Engineer: What is the target?

Analyst: It is an MmcQ/YjbR family DNA-binding protein from an unclassified Leucobacter, possibly just one domain of it. The site spans an exposed strand, a nearby loop and several helices. All structures and outcomes here are computed, with no experimental measurements behind them.

Engineer: The target sequence is: MTANTLRELITIPWLDELVVKLPGAVTFVKPEWDAYILAVGTKQFARLGEDGEGVPSITLKGDPHENEALRQAYPEVVPGYYSHKVHWNTIRFVPDATIPEERVRELIEHAYEIVFGSLSKKLQAELSRDSAT

The starting antibody Fv, numbered sequentially along each chain, is: VH: EVQLVESGGSVVQPGRALRLSCAASGITISNIILYWVRQAPGKGLEWLGVIVGRGGRTYYADSVKGRFTISRDNSKNTLYLQMNSLRIEDTAVYYCAKLEYVELFDDDIEDVWGQGTTVTVSS VL: QSVLTQPRSVSGSPGQSVTISCTGTSSDVGDDTLVSWYQQHPGKAPKFMIYDTSKRASGVPDRFSGSKSGNTASLIISGLQAEDEADYYCSSARSLISAVFGGGTQLTVL

In silico complex, binder last:
Amino acid sequence: MTANTLRELITIPWLDELVVKLPGAVTFVKPEWDAYILAVGTKQFARLGEDGEGVPSITLKGDPHENEALRQAYPEVVPGYYSHKVHWNTIRFVPDATIPEERVRELIEHAYEIVFGSLSKKLQAELSRDSAT
Amino acid sequence: EVQLVESGGSVVQPGRALRLSCAASGITISNIILYWVRQAPGKGLEWLGVIVGRGGRTYYADSVKGRFTISRDNSKNTLYLQMNSLRIEDTAVYYCAKLEYVELFDDDIEDVWGQGTTVTVSS
Amino acid sequence: QSVLTQPRSVSGSPGQSVTISCTGTSSDVGDDTLVSWYQQHPGKAPKFMIYDTSKRASGVPDRFSGSKSGNTASLIISGLQAEDEADYYCSSARSLISAVFGGGTQLTVL
Repeated sequence: MTANTLRELITIPWLDELVVKLPGAVTFVKPEWDAYILAVGTKQFARLGEDGEGVPSITLKGDPHENEALRQAYPEVVPGYYSHKVHWNTIRFVPDATIPEERVRELIEHAYEIVFGSLSKKLQAELSRDSAT
Repeated sequence: EVQLVESGGSVVQPGRALRLSCAASGITISNIILYWVRQAPGKGLEWLGVIVGRGGRTYYADSVKGRFTISRDNSKNTLYLQMNSLRIEDTAVYYCAKLEYVELFDDDIEDVWGQGTTVTVSS
Repeated sequence: QSVLTQPRSVSGSPGQSVTISCTGTSSDVGDDTLVSWYQQHPGKAPKFMIYDTSKRASGVPDRFSGSKSGNTASLIISGLQAEDEADYYCSSARSLISAVFGGGTQLTVL
């Protein structure tokens, strides 16, 4: 693996490039939380910010079973901060994190799929037609 | 303290153009989501449009689409509403606002509105 | 013309409860939507009161509450006070980029 850390790789521009490919997804800063929000419909599916200890992190929606398996596999993955603990994980950008950037990308895309899929089919169709690419 | 201050409202004739400004302080506007809302005299609130995210994508209500344009100048920390082909029915107080339309886990939610700027379209 | 229908006016005496309704289609008030309530005193900007149907904004007294059933959202104000005399607007969004306001309700106290 190269010398780049997750903190250096998972940036706001990196997130924007990922999200532009997701139908109906938007990104914005929520300054009250000091966070960068990824959302579809009226629901967030991920946020870049800090955990309760001030550690840079990404918090994202996931499947309960996969969330648990990730926490067992990676010490930097913990139950979601400021979120429902079963459905959300936080990935802490600590210097010794081993979770690959590609895995984080897949988890963000999966978070989007979970939230988008929870919307009514009518709203899913509306958001897919409203994509600007 | 986060503040939004609208300016640029005036009396103009139908068919003319006018640009409103919304100066922000206590917050950097480059990546946040901001709305324009208006209120005609004696009438209710009307959502007009929004600018979203780092790329500054904009979306509009059907009533103003094609005539109004939202933009921002990050170096001046200012949001704009360019209004073209003004009509008498565009007479209103215009607000810029930071509104919350995201489902939240925390209950610490505040909106921010400017004081409004008045546009009167009359012959 | 608003897609969210509110009564034009409601009234109540101090100490009573009033309910302000906000009705739309399932697309406008249904399961996918985030419904909010705003208070506006004369000459003032609106103030956020309730979001996501029933959650009170910061500093809003607990006598303000909200609910939603079917295609109707409701703002309930209990223990009515003179300062509650204002206009009230519901707002509904299906997404961050698509929102509407109701026509507004004038609340008169006494």

How does it sit?

Analyst: The heavy loops cover target V26 to W33 and form salt bridges with D16, K30, E32 and K43. The light loops meet V26, F28, G41, T42 and the stretch from S120 to E126.

Engineer: What does I to T at heavy position 33, in CDR-H1, do?

Analyst: It ranks worse. Isoleucine rests against target F28, while threonine only grazes it. A smaller, polar side chain probably covers that ring poorly.

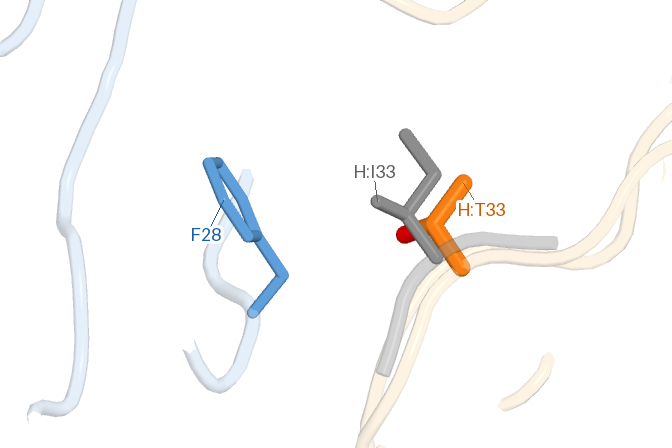
Heavy I to T at position 33 beside target F28, with the old side chain gray, the new one orange and target residues blue. Dashes in these pictures mark polar contacts in a single prediction; the discussion ignores those that don't recur across predictions.

Engineer: How about Y to F at heavy 101 with F to Y at heavy 105, both in CDR-H3?

Analyst: The ranking hardly moves. Either ring at 101 just brushes target T42. Heavy F105 lies against target Y82, S83 and W88, and tyrosine keeps only S83, suggesting that this patch contributes little.

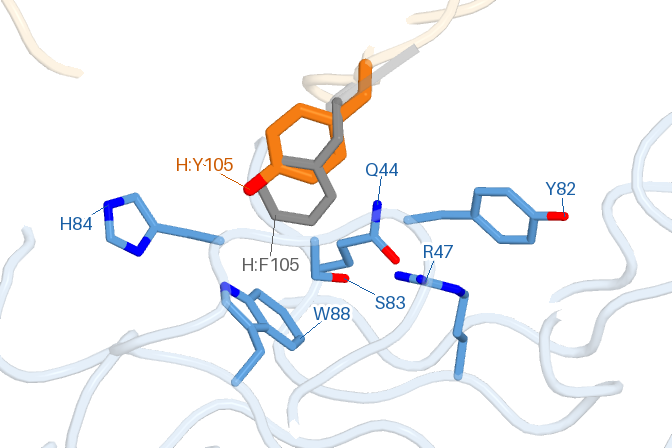
Heavy F to Y at position 105, with target Y82, S83 and W88.

Engineer: And F to Y at heavy 105 alone?

Analyst: That also ranks level with the parent. Tyrosine touches target Y82, S83 and H84, so the added hydroxyl shifts the contacts without evident benefit.

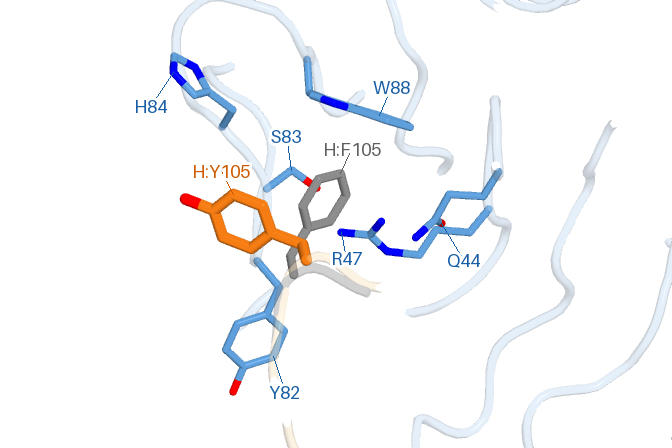
Heavy F to Y at position 105, with target Y82, S83, H84 and W88.

Engineer: Take V to S at heavy 52, in CDR-H2, with L to N at light 34, in CDR-L1.

Analyst: This variant ranks far worse. Valine sits against target V26, whereas serine skims V26 and T27. Asparagine still meets target T42, as leucine does. Both swaps put polar groups where hydrocarbon meets the target, a plausible cost that new contacts elsewhere don't offset. Neither can be blamed individually.

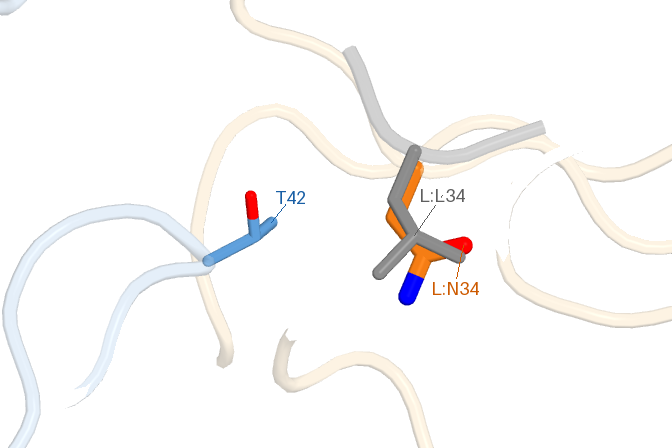
Light L to N at position 34, next to target T42.

Engineer: What about G to R at heavy 55, in CDR-H2?

Analyst: It ranks about the same. Glycine has no lasting contact, and arginine reaches target E17 for a salt bridge. An exposed ion pair may barely repay the cost of shedding water and fixing a flexible side chain.

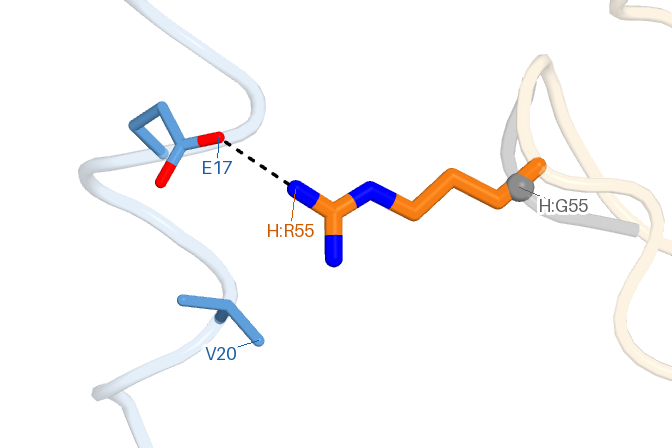
Heavy G to R at position 55, with target E17 and V20.

Engineer: And L to I at heavy 104, in CDR-H3?

Analyst: The ranking holds steady. Leucine lies against target K30 and W33, and isoleucine keeps only K30. Heavy E103 gains a hydrogen bond involving backbone with target Q44, which may compensate.

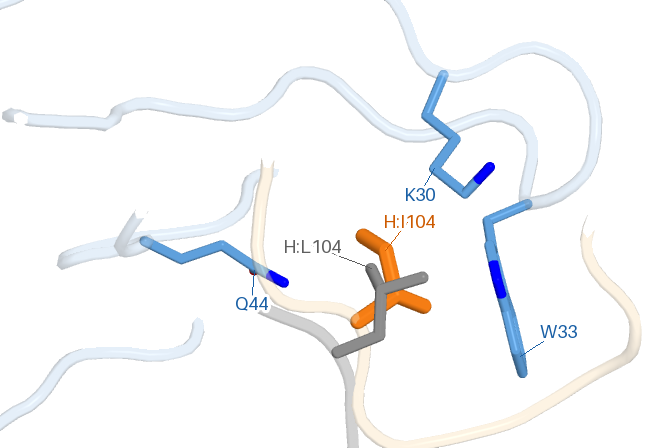
Heavy L to I at position 104, with target K30, W33 and Q44.

Engineer: What happens with F to G at heavy 105?

Analyst: It ties with the parent, roughly. The ring's contacts with target Y82, S83 and W88 vanish, while heavy D107 now touches and hydrogen-bonds to target W33. The ring appears dispensable.

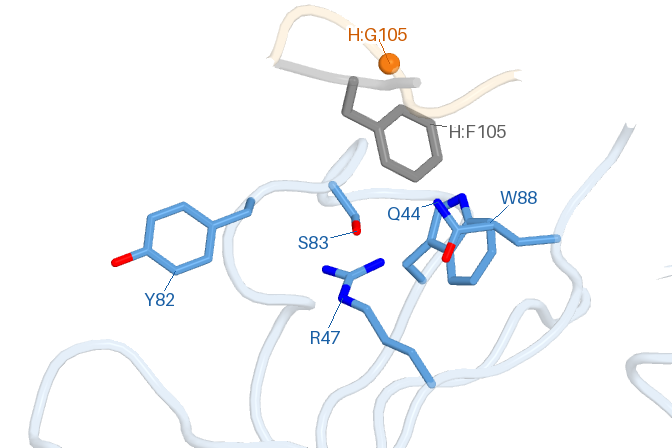
Heavy F to G at position 105, with target Y82, S83 and W88.

Engineer: Consider I to V at heavy 33 with F to D at heavy 105.

Analyst: The pair ranks better and becomes the parent. Valine keeps the nonpolar contact with target F28. Aspartate leaves the Y82 patch and only grazes target W33. Its charge may suit a loop near target lysines, but the contacts don't explain the gain, and neither swap is tested alone.

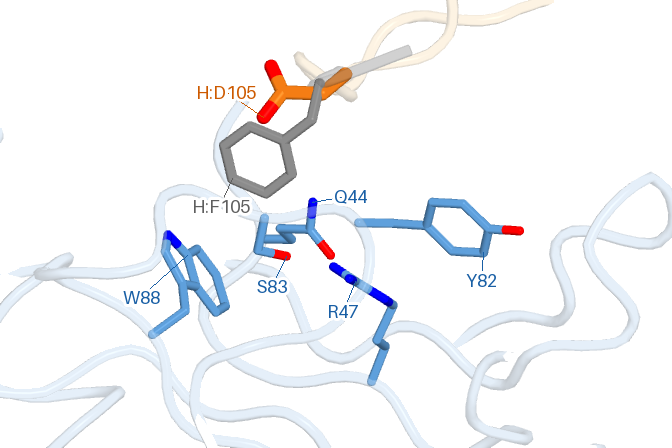
Heavy F to D at position 105, with target Q44, R47, Y82, S83 and W88.

Engineer: From there, what about K to I at heavy 98 with E to D at heavy 100, in CDR-H3?

Analyst: Together they rank worse. Lysine touches target P31 and forms a salt bridge with E32, and isoleucine does neither. The shorter acid at 100 still pairs with target K30. That makes losing the lysine the likelier cause, though the swaps aren't separated.

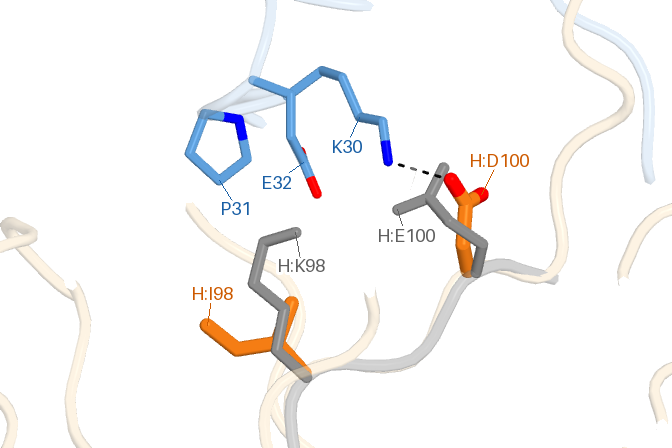
Heavy K to I at position 98 and E to D at position 100, with target K30, P31 and E32.

Engineer: How does V to I at heavy 102, in the same loop, fare?

Analyst: There is no real change in rank. Valine nestles among target F28, A39, T42 and K43. Isoleucine retains F28 and T42, so the extra carbon seems tolerated but adds nothing.

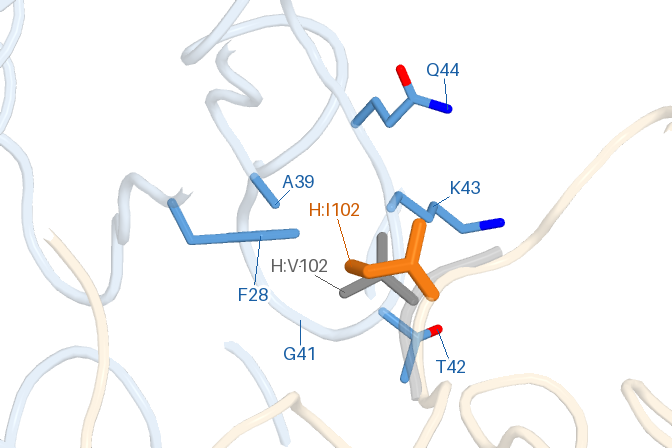
Heavy V to I at position 102, with target F28, A39, T42 and K43.

Engineer: And N to G at heavy 31, in CDR-H1?

Analyst: It ranks better, so this swap is carried forward. Asparagine's packing against target V29 goes, but the hydrogen bond between their backbones remains. Heavy R54 trades contact with target P13 for I12 and Y36. Glycine may leave room for that shift, or ease the loop's fit to the strand.

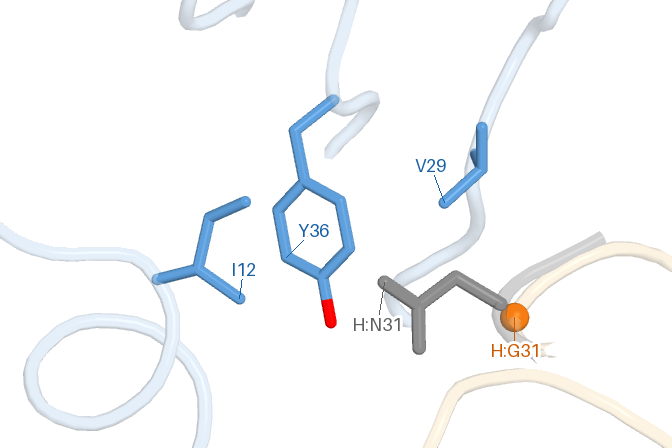
Heavy N to G at position 31, with target I12, V29 and Y36.

Engineer: What comes of V to P at heavy 33 with V to L at heavy 102?

Analyst: The variant ranks alongside the parent. Both positions still touch target F28, and leucine keeps K43 while exchanging A39 and T42 for W33 and Q44. Heavy G53 gains a backbone hydrogen bond to target T27, but heavy R54 loses its salt bridge to D16. These and other shifts may cancel.

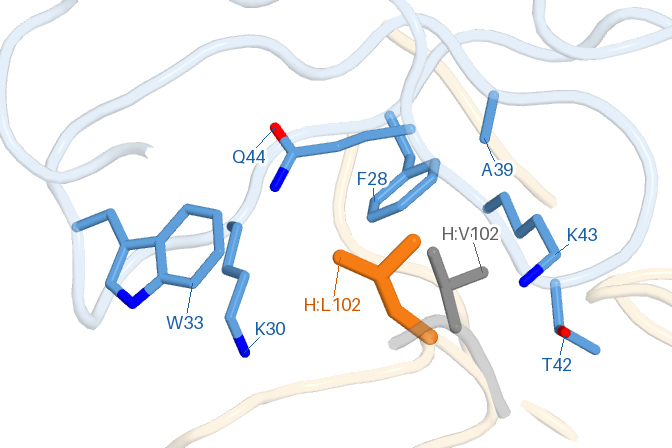
Heavy V to L at position 102, with target F28, W33, A39, T42, K43 and Q44.

Engineer: Take I to F at heavy 27, in CDR-H1, with L to G at light 34.

Analyst: That ranks far worse. The bulkier phenylalanine loses isoleucine's contact with target P31, and glycine loses leucine's with T42. Light D32 also gives up its hydrogen bonds to target S120 and its contact with L123. The leucine may brace CDR-L1, though either swap could drive the drop.

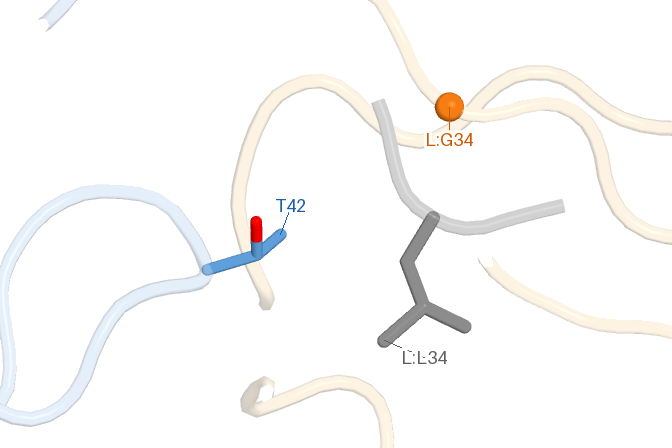
Light L to G at position 34, beside target T42.

Engineer: What about V to P at heavy 33 by itself?

Analyst: Alone, it ranks worse. Proline touches target F28 just as valine does, so the contacts don't account for this. Its rigid backbone may be a strain that leucine at heavy 102 offsets in the paired variant.

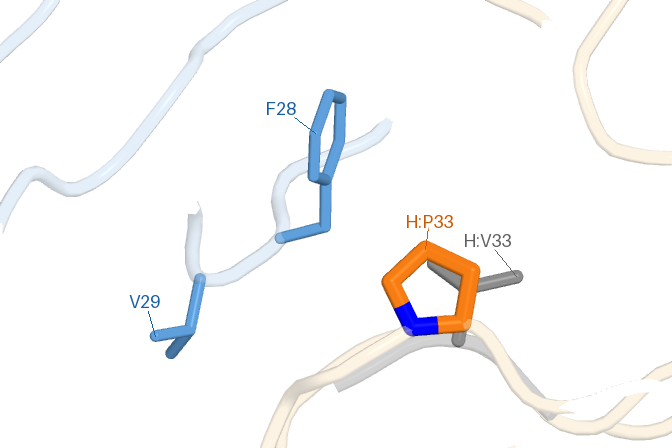
Heavy V to P at position 33, with target F28 and V29.

Engineer: And V to I at heavy 52?

Analyst: The rank is essentially unchanged. In this parent, valine only skims target V26 and T27, and isoleucine does likewise. Light S98 gains a hydrogen bond to target E126, while heavy D106 loses contact with W33.

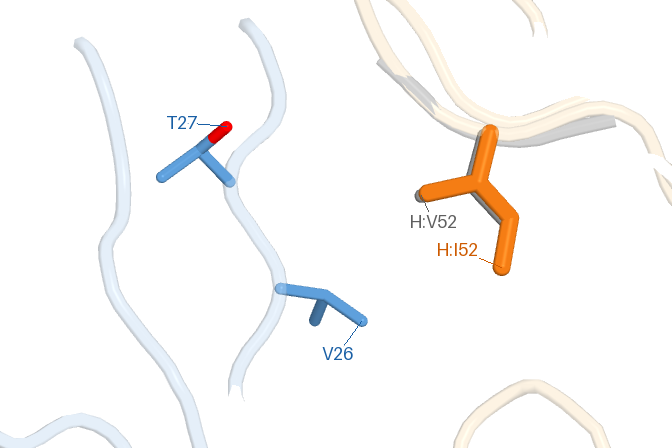
Heavy V to I at position 52, with target V26 and T27.

Engineer: Which design is best overall?

Analyst: The one with three heavy swaps: N to G at 31, I to V at 33 and F to D at 105. It ranks far better than the start, with a confidently predicted interface.

Its sequence is: VH: EVQLVESGGSVVQPGRALRLSCAASGITISGIVLYWVRQAPGKGLEWLGVIVGRGGRTYYADSVKGRFTISRDNSKNTLYLQMNSLRIEDTAVYYCAKLEYVELDDDDIEDVWGQGTTVTVSS VL: QSVLTQPRSVSGSPGQSVTISCTGTSSDVGDDTLVSWYQQHPGKAPKFMIYDTSKRASGVPDRFSGSKSGNTASLIISGLQAEDEADYYCSSARSLISAVFGGGTQLTVL

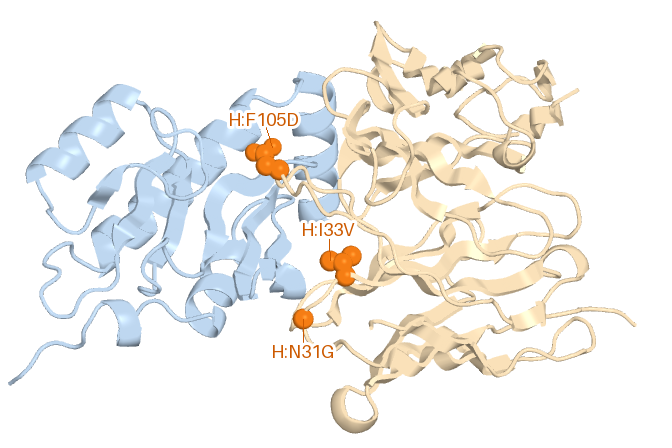
The whole final complex, with the target pale blue, the binder pale orange and side chains that differ from the start as orange spheres.

Engineer: So what does this target want from a binder?

Analyst: The predictions favor nonpolar cover for target F28 from heavy V33, heavy V102 and light L96, and for P31 from heavy I27 and I32. Glycine suits heavy 31, whose backbone pairs with target V29. Around that core, charges are matched: heavy R54 to target D16, K98 to E32, E100 and D106 to K30, and E103 to K43. Light L34 meets target T42, while light D32 and R94 hold S120 and E126. Heavy 105 needs no ring.

The predictions argue against threonine or a lone proline swap at heavy 33. With less certainty, since these swaps come in pairs, they also discourage removing heavy K98, a polar heavy 52, a bulky heavy 27, and a polar or absent side chain at light 34.